Researcher: The target is a type II toxin-antitoxin system RelE/ParE family toxin from unclassified Aquirufa, possibly one domain of it, and the binder is a nanobody. Residues are numbered straight along each chain.

Target: MTCYKIHSAPLVYAELNGSVLWYNRQAAQLGGHFLKQISNSIGLISQFPHVTYIRYSPQIRCCIISHFPYMIHYQVDEGKQAIYIIAILHMRRKGSER
Starting nanobody: QVQLVESGGGLVQAGGSLRLSCAASGRTFHLSVMGWFRQAPGKEREFVAAIDLSDGSTYYADSVKGRFTISRDNAKNTVYLQMNSLKPEDTAVYYCAANILPIGVSDSNSLAYWGQGTQVTVSS

Backbone model:
């Protein structure tokens, strides 16, 4: 089974620091569980990059993170067998405007 | 999707040395940090050492600085803890832990992956 190589800018992950701390204040080890679900979702898209639908513009896909209200926004480069993580965002608090 | 397996624990006399190993398997390429925690009977799990897998930076608890050294092999799937000048108070179960982010490396509540632990016993 081919796994696509994951690429992400450090800034994409840095935004999660506050979320991890916040989850740990809500319950012991909840920040670790949050990071584990992110890791599992990255593993899923590395094996099955097209398991999700394209959500914006021709190339941006979103993967919902199980049990947490976050989505991974990513692009697939078939020529390089690579995935570029663009953002990991809260579904409602960071990107929702009505 | 990541498994961590520790080895190298055992019984050693005070002043002696042990080297612990932690082999990571599964989807390890996205791991950013690996490290070691320990838990003595009746105490909370405490941070020992960690290594940032991207740049090799190392971090140590004050109680082990100068005595313990964390390192990794070039394949980046295995980390080692060289423990020198061991003392009876180093007796504990030693756990390998890992994250996809270099967040909370010294906070056990922030680690995503854990090994099953290996016993280290230092006799006087």
């Amino acid at each position: 089974m081919t796994c696509y190589k994951i690429h992400s800018a450090p800034l994409v992950y840095a935004e999660l620091n506050g979320s991890v701390l916040w989850y740990n204040r809500q319950a012991a080890q909840l920040g670790g569980h949050f990071l584990k679900q992110i890791s599992n979702s990255i593993g899923l898209i590395s094996q099955f990059p097209h398991v999700t639908y394209i959500r914006y513009s021709p190339q941006i896909r979103c993967c919902i993170i199980s049990h947490f209200p976050y989505m991974i926004h990513y692009q697939v480069d078939e020529g390089k067998q690579a995935i570029y993580i663009i953002a990991i965002l809260h579904m409602r608090r960071k990107g929702s405007e009505r | 999707q990541v498994q961590l397996v520790e080895s190298g624990g055992g019984l050693v006399q005070a002043g002696g040395s042990l080297r612990l190993s932690c082999a990571a398997s599964g989807r390890t390429f996205h791991l950013s940090v690996m490290g070691w925690f320990r838990q003595a009977p009746g105490k909370e799990r405490e941070f020992v050492a960690a290594i940032d897998l991207s740049d090799g930076s190392t971090y140590y608890a004050d109680s082990v600085k100068g005595r313990f050294t964390i390192s990794r092999d070039n394949a980046k799937n295995t980390v080692y803890l060289q423990m020198n000048s061991l003392k009876p108070e180093d007796t504990a179960v030693y756990y390998c832990a890992a994250n996809i982010l270099p967040i909370g490396v010294s906070d056990s509540n922030s680690l995503a992956y854990w090994g099953q632990g290996t016993q280290v016993t230092v006799s006087s």

How does the starting design sit?

Modeller: Mostly on the target's helices, through its third loop, CDR3. No binding has been measured here: the structures and the outcomes are all computed predictions. In the model, the binder's Leu101 rests on target Tyr13 and Leu16, Ile103 on Leu16 and Asn17, and Ile100 on Ile38 and Ser39. Further along, binder Ser110 hydrogen-bonds to target Asn24, Asn109 holds the loop at Ala28 and Gln29 and pairs backbone to backbone with Gly32, and Ala112 and Tyr113 cover Leu35, Lys36 and Ser39. From CDR1, Arg27 reaches Gln47 and His30 reaches Ser39. This is the first baseline.

Researcher: Take the substitution S32L, in CDR1. What does it do?

Modeller: It comes out far behind in the prediction, so the baseline stays. Ser32 has no steady contact with the target, and with leucine there the model finds no placement it trusts. The contacts don't explain so large a drop.

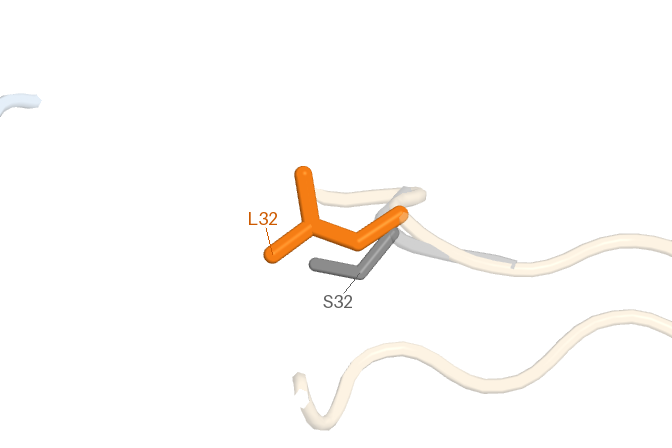
S32L laid onto the earlier design's pose, old side chain gray and new one orange; no target residue (these are blue in the close-ups) is near enough to be drawn. Throughout, dashed lines are the polar contacts of just the one model drawn; the text follows the consensus of the predictions, so the two can differ.

Researcher: And S110A, in CDR3?

Modeller: Far behind in the prediction; the baseline is unchanged. Ser110 hydrogen-bonds to the target's Asn24, on a helix. Alanine is about as small but has no polar group to make that bond, which may be why the model loses its confident placement.

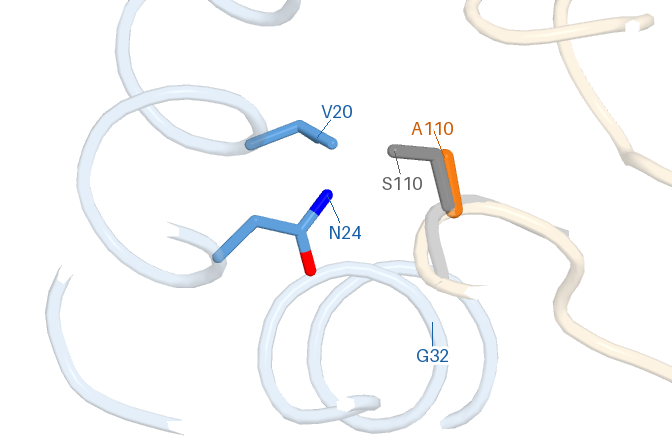
S110A, with target residues Val20, Asn24 and Gly32.

Researcher: The next candidate carries two CDR3 substitutions, I103F and Y113R. How does the pair fare?

Modeller: The pair comes out far behind, and the baseline holds. Ile103 was packing on target Leu16 and Asn17, while Tyr113 lay against Lys36 and Ser39 and hydrogen-bonded to Ser39. With both changed, no reliable pose remains. Arginine would bring positive charge towards Lys36, a plausible problem, but the two changes can't be judged separately.

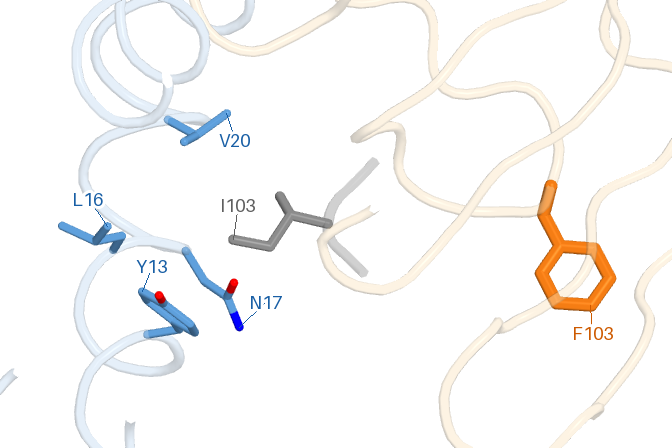
I103F laid onto the earlier design's pose, with target residues Tyr13, Leu16, Asn17 and Val20.

Researcher: Another pair: F29L in CDR1 with A112L in CDR3?

Modeller: Far behind again in the prediction, so nothing is carried forward. Phe29 only grazes target Tyr4, Ile6 and Ser46, whereas Ala112 sits against Leu35 and Lys36. The combined candidate has no dependable placement. Leucine may be too bulky where alanine fits, though this result can't say which substitution does the harm.

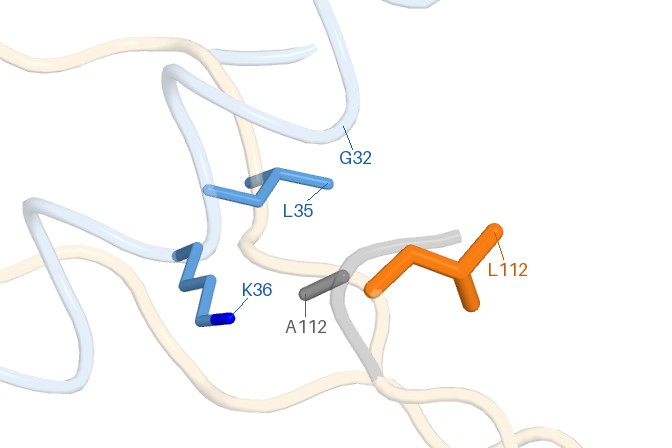
A112L laid onto the earlier design's pose, with target residues Gly32, Leu35 and Lys36.

Researcher: What about I100Y together with N109R, both in CDR3?

Modeller: This candidate also lands far behind, and the baseline stays. Ile100 packs on target Ile38 and Ser39. Asn109 touches Ala28 and Gln29, and its side chain hydrogen-bonds to the backbone of Gln29. The model can't place the double variant with confidence. Both residues are made larger and one gains a charge, but the blame can't be divided.

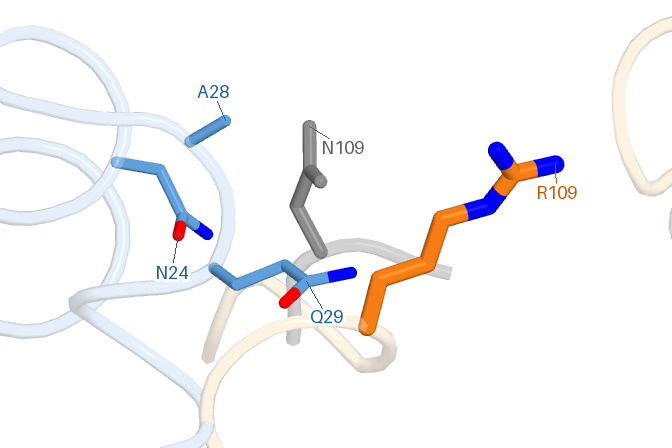
N109R laid onto the earlier design's pose, with target residues Asn24, Ala28 and Gln29.

Researcher: Now G104L, a single substitution near the middle of CDR3?

Modeller: It comes out ahead in the prediction and becomes the new baseline. Gly104 had no side chain to offer and no steady contact. Leu104 packs on the target's Leu21, and nearby Ile100 now also reaches Leu35. A greasy side chain meeting a greasy helix residue probably helps.

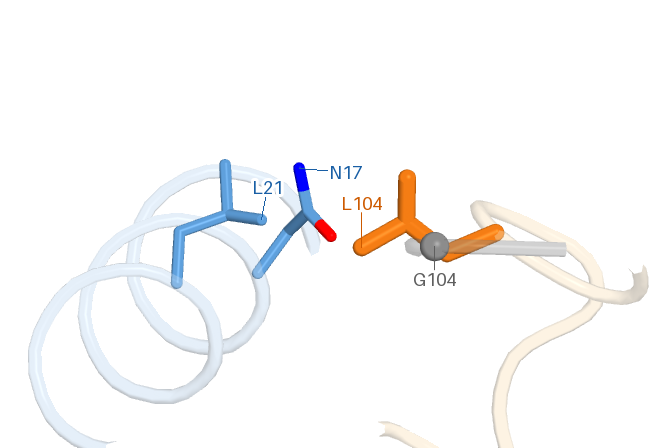
G104L, with target residues Asn17 and Leu21.

Researcher: On that baseline, I103Q and L111Y together?

Modeller: Ahead once more, and both substitutions are carried forward. Ile103 was packing on target Asn17; Gln103 still does, and adds a hydrogen bond to it. A polar side chain plausibly suits a polar partner. Residue 111 only brushes Gly32, as leucine or as tyrosine, so its contacts show little change. Even so, the gain belongs to the pair, since neither substitution is tested alone.

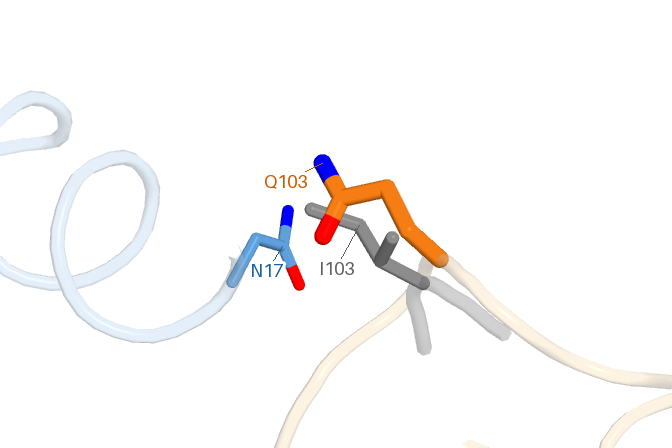
I103Q, with target residue Asn17.

Researcher: S106T, also in CDR3?

Modeller: It draws level with the baseline, which is kept. Neither serine nor threonine has a steady contact at 106. Elsewhere, Leu101 stops packing on target Asn17 and the backbone of Asn109 loses its hydrogen bond to Asn24, yet the prediction hardly moves.

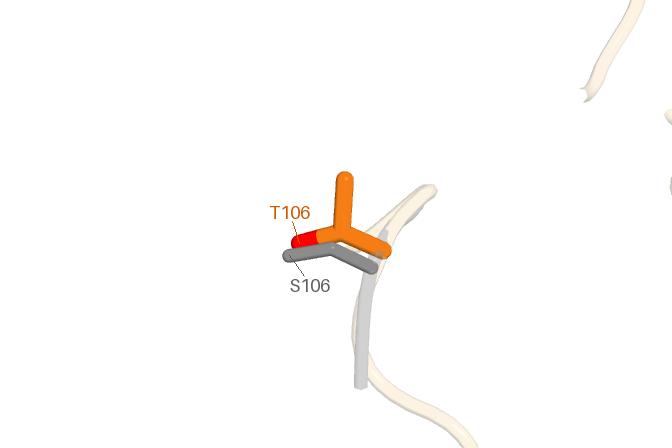
S106T, with no target residue near enough to be drawn.

Researcher: Back to position 110, this time with S110R?

Modeller: Far behind in the prediction, and not kept. Serine's hydrogen bond to target Asn24 is the contact at stake. Arginine is polar too, but much larger and charged, and the model no longer gives a trustworthy pose. Size is a likely part of the trouble.

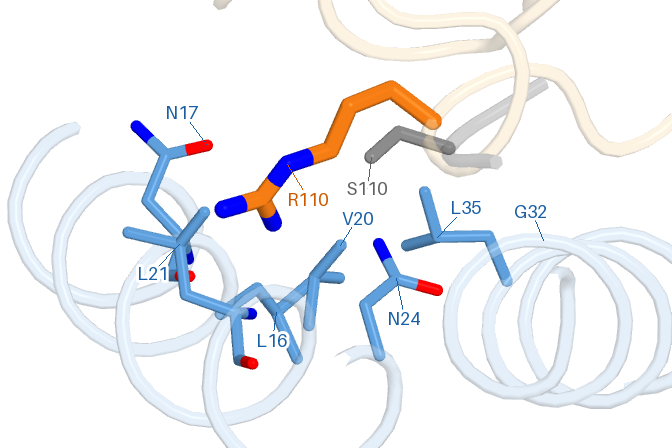
S110R laid onto the earlier design's pose, with target residues Leu16, Asn17, Val20, Leu21, Asn24, Gly32 and Leu35.

Researcher: And N109R, now without any change at 100?

Modeller: It comes out behind, though not by the wide margin of the earlier pair, and the baseline stays. This time there is a pose to read. Arg109 still packs on target Asn24 and keeps the backbone pairing with Gly32, but it loses the side-chain bond to the backbone of Gln29, the packing there, and its own backbone's bond to Asn24. Gln103 also lets go of Asn17, and Phe29 of Ile6, while Leu104 gains packing on Asn17. The long, charged side chain seems a poor substitute for asparagine's compact amide.

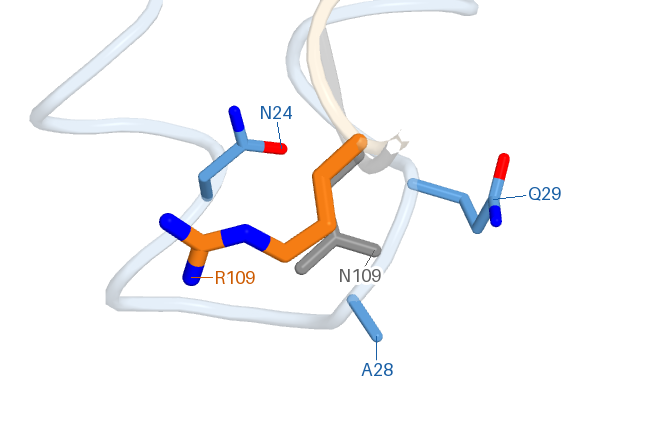
N109R, with target residues Asn24, Ala28 and Gln29.

Researcher: S110F, then?

Modeller: Far behind in the prediction, leaving the baseline as it was. Phenylalanine can't replace serine's side-chain hydrogen bond to target Asn24, and it is far bulkier. Again no placement earns the model's confidence. Losing the polar group, adding bulk, or both could account for it.

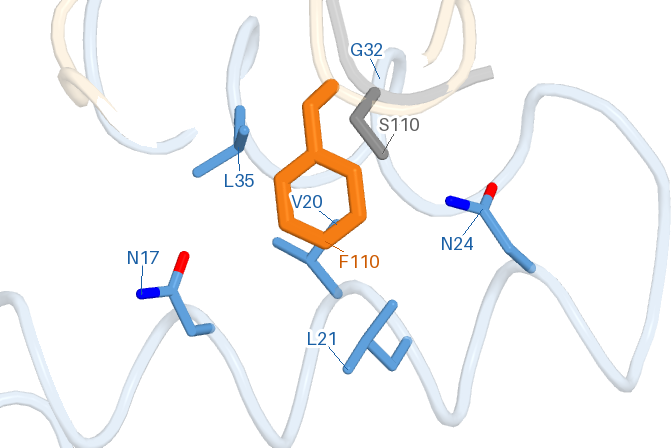
S110F laid onto the earlier design's pose, with target residues Asn17, Val20, Leu21, Asn24, Gly32 and Leu35.

Researcher: Moving to CDR1, what does F29S do?

Modeller: It comes out ahead and becomes the new baseline. Phe29 was packing on target Ile6 and Ser46, and Ser29 has no steady contact at all. The gains lie elsewhere: Gln1 packs on Asn40, Arg27 on Leu44 and Pro102 on Tyr13. Perhaps the smaller residue lets the binder settle more closely around it, but the contacts show only that the shift occurs.

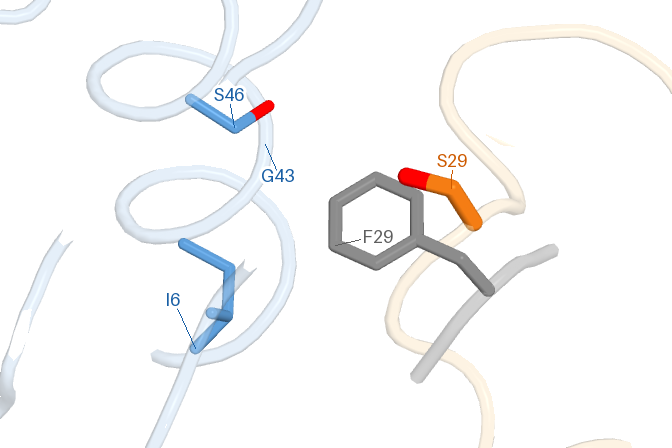
F29S, with target residues Ile6, Gly43 and Ser46.

Researcher: Does S32L behave differently on this baseline?

Modeller: Yes: it comes out level in the prediction, so the baseline stays. Leu32 now packs on the target's Tyr13, and Gln1 gains a hydrogen bond to Asn40. Those additions bring no clear benefit. Nor do the contacts show why the same substitution is tolerated here and not in the starting design.

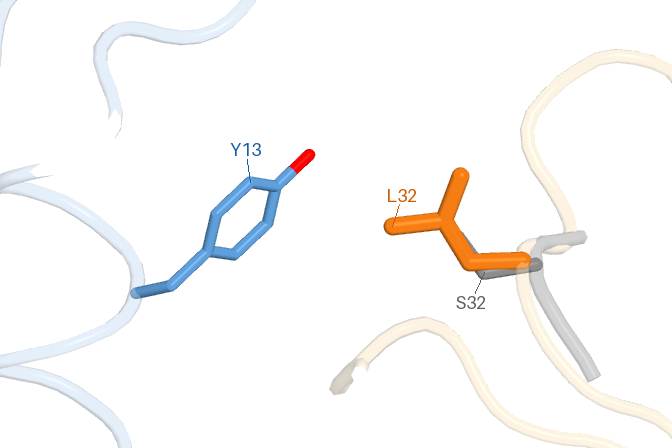
S32L, with target residue Tyr13.

Researcher: Y113K, by itself?

Modeller: Behind in the prediction, and set aside. Tyr113 packs on target Lys36 and Ser39 and hydrogen-bonds to Ser39 and Asn40. Lys113 keeps only the bond to Asn40. It gives up an aromatic surface and places a positive charge near Lys36, which probably counts against it.

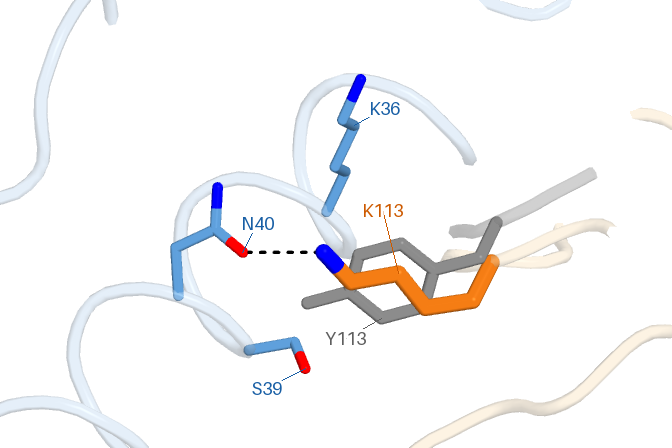
Y113K, with target residues Lys36, Ser39 and Asn40.

Researcher: S106T again, on the current baseline?

Modeller: Level, as before, and the baseline is retained. Position 106 has no steady contact with either residue, so an extra methyl group there has little to act on.

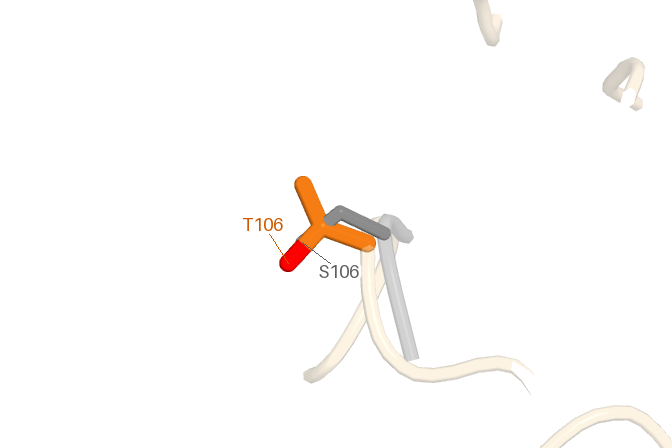
S106T, with no target residue near enough to be drawn.

Researcher: S108P, two residues further on?

Modeller: No real difference in the prediction, so it isn't adopted. Ser108 and Pro108 both lack steady target contact. Proline is stiffer, but that brings no visible gain or penalty here.

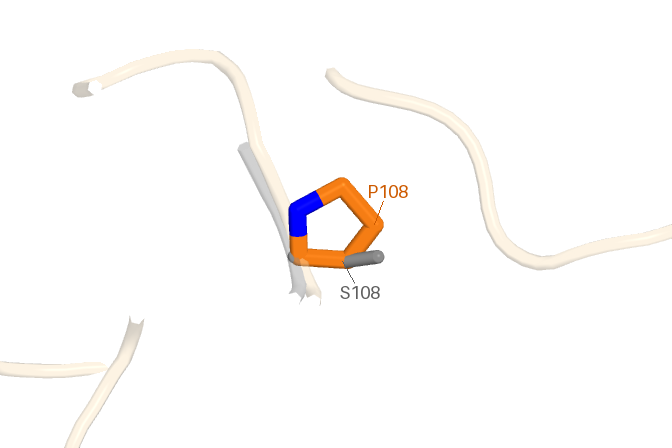
S108P, with no target residue near enough to be drawn.

Researcher: And N109T?

Modeller: It falls behind, and the baseline remains. Thr109 keeps the backbone bonds to target Asn24 and Gly32 and the packing on Gln29, and its side chain adds a bond to Asn24. What goes is asparagine's side-chain bond to the backbone of Gln29, along with Gln1's packing on Asn40. Threonine is shorter and has no amide, so it may not replace what asparagine does at Gln29.

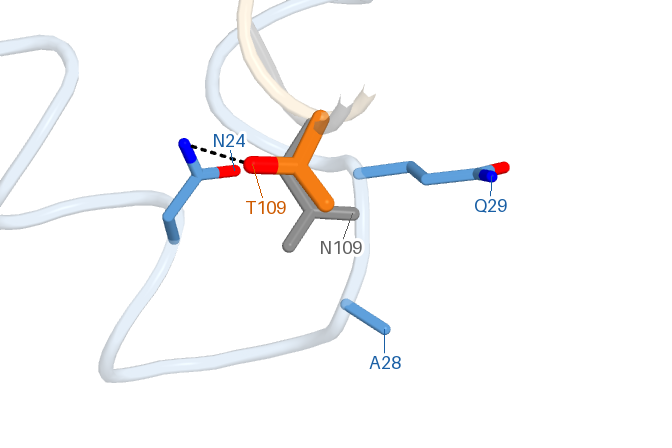
N109T, with target residues Asn24, Ala28 and Gln29.

Researcher: Which design stands as the overall best?

Modeller: The one carrying G104L, I103Q, L111Y and F29S. It comes out far ahead of the starting design in the prediction, with a confidently modelled interface.

Final nanobody: QVQLVESGGGLVQAGGSLRLSCAASGRTSHLSVMGWFRQAPGKEREFVAAIDLSDGSTYYADSVKGRFTISRDNAKNTVYLQMNSLKPEDTAVYYCAANILPQLVSDSNSYAYWGQGTQVTVSS

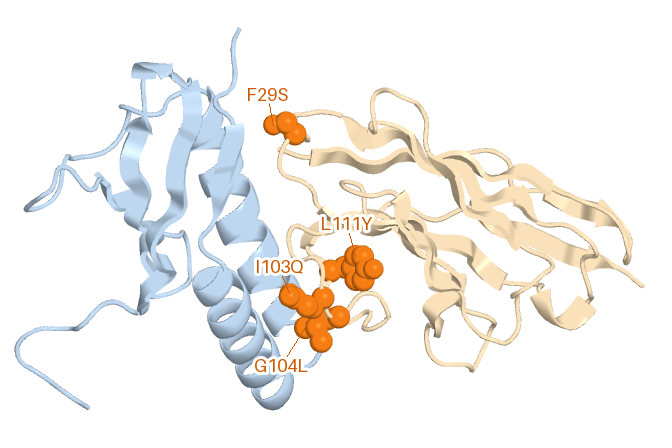
The whole final complex, target pale blue and binder pale orange, with the side chains that differ from the start as orange spheres.

Researcher: What does this target want from a binder?

Modeller: The predictions favor a CDR3 that lies along the helices and matches each patch in character. Over the greasy stretch, Leu101 covers Tyr13, Leu16 and Leu35, Ile100 covers Leu35 and Ile38, and leucine at 104 meets Leu21. Beside Asn17, glutamine at 103 looks suitable, though its gain came together with L111Y.

Position 110 should stay small and polar: alanine, arginine and phenylalanine all fall far behind. Position 109 favors asparagine, whose side chain bonds to the backbone of Gln29; arginine and threonine both lose that bond and come out behind. At 113, tyrosine suits Lys36 and Ser39 better than lysine, and arginine fares badly too, though only in a pair. Extra positive charge near Lys36 is best avoided. Enlarging Ala112 looks risky, but that also rests on a pair.

In CDR1, Arg27 and His30 hold Gln47 and Ser39 and were never varied. Serine at 29 is preferred to phenylalanine, even without a contact of its own. Positions 106 and 108 offer little to gain from the changes tried, and leucine at 32 depends on the rest of the design.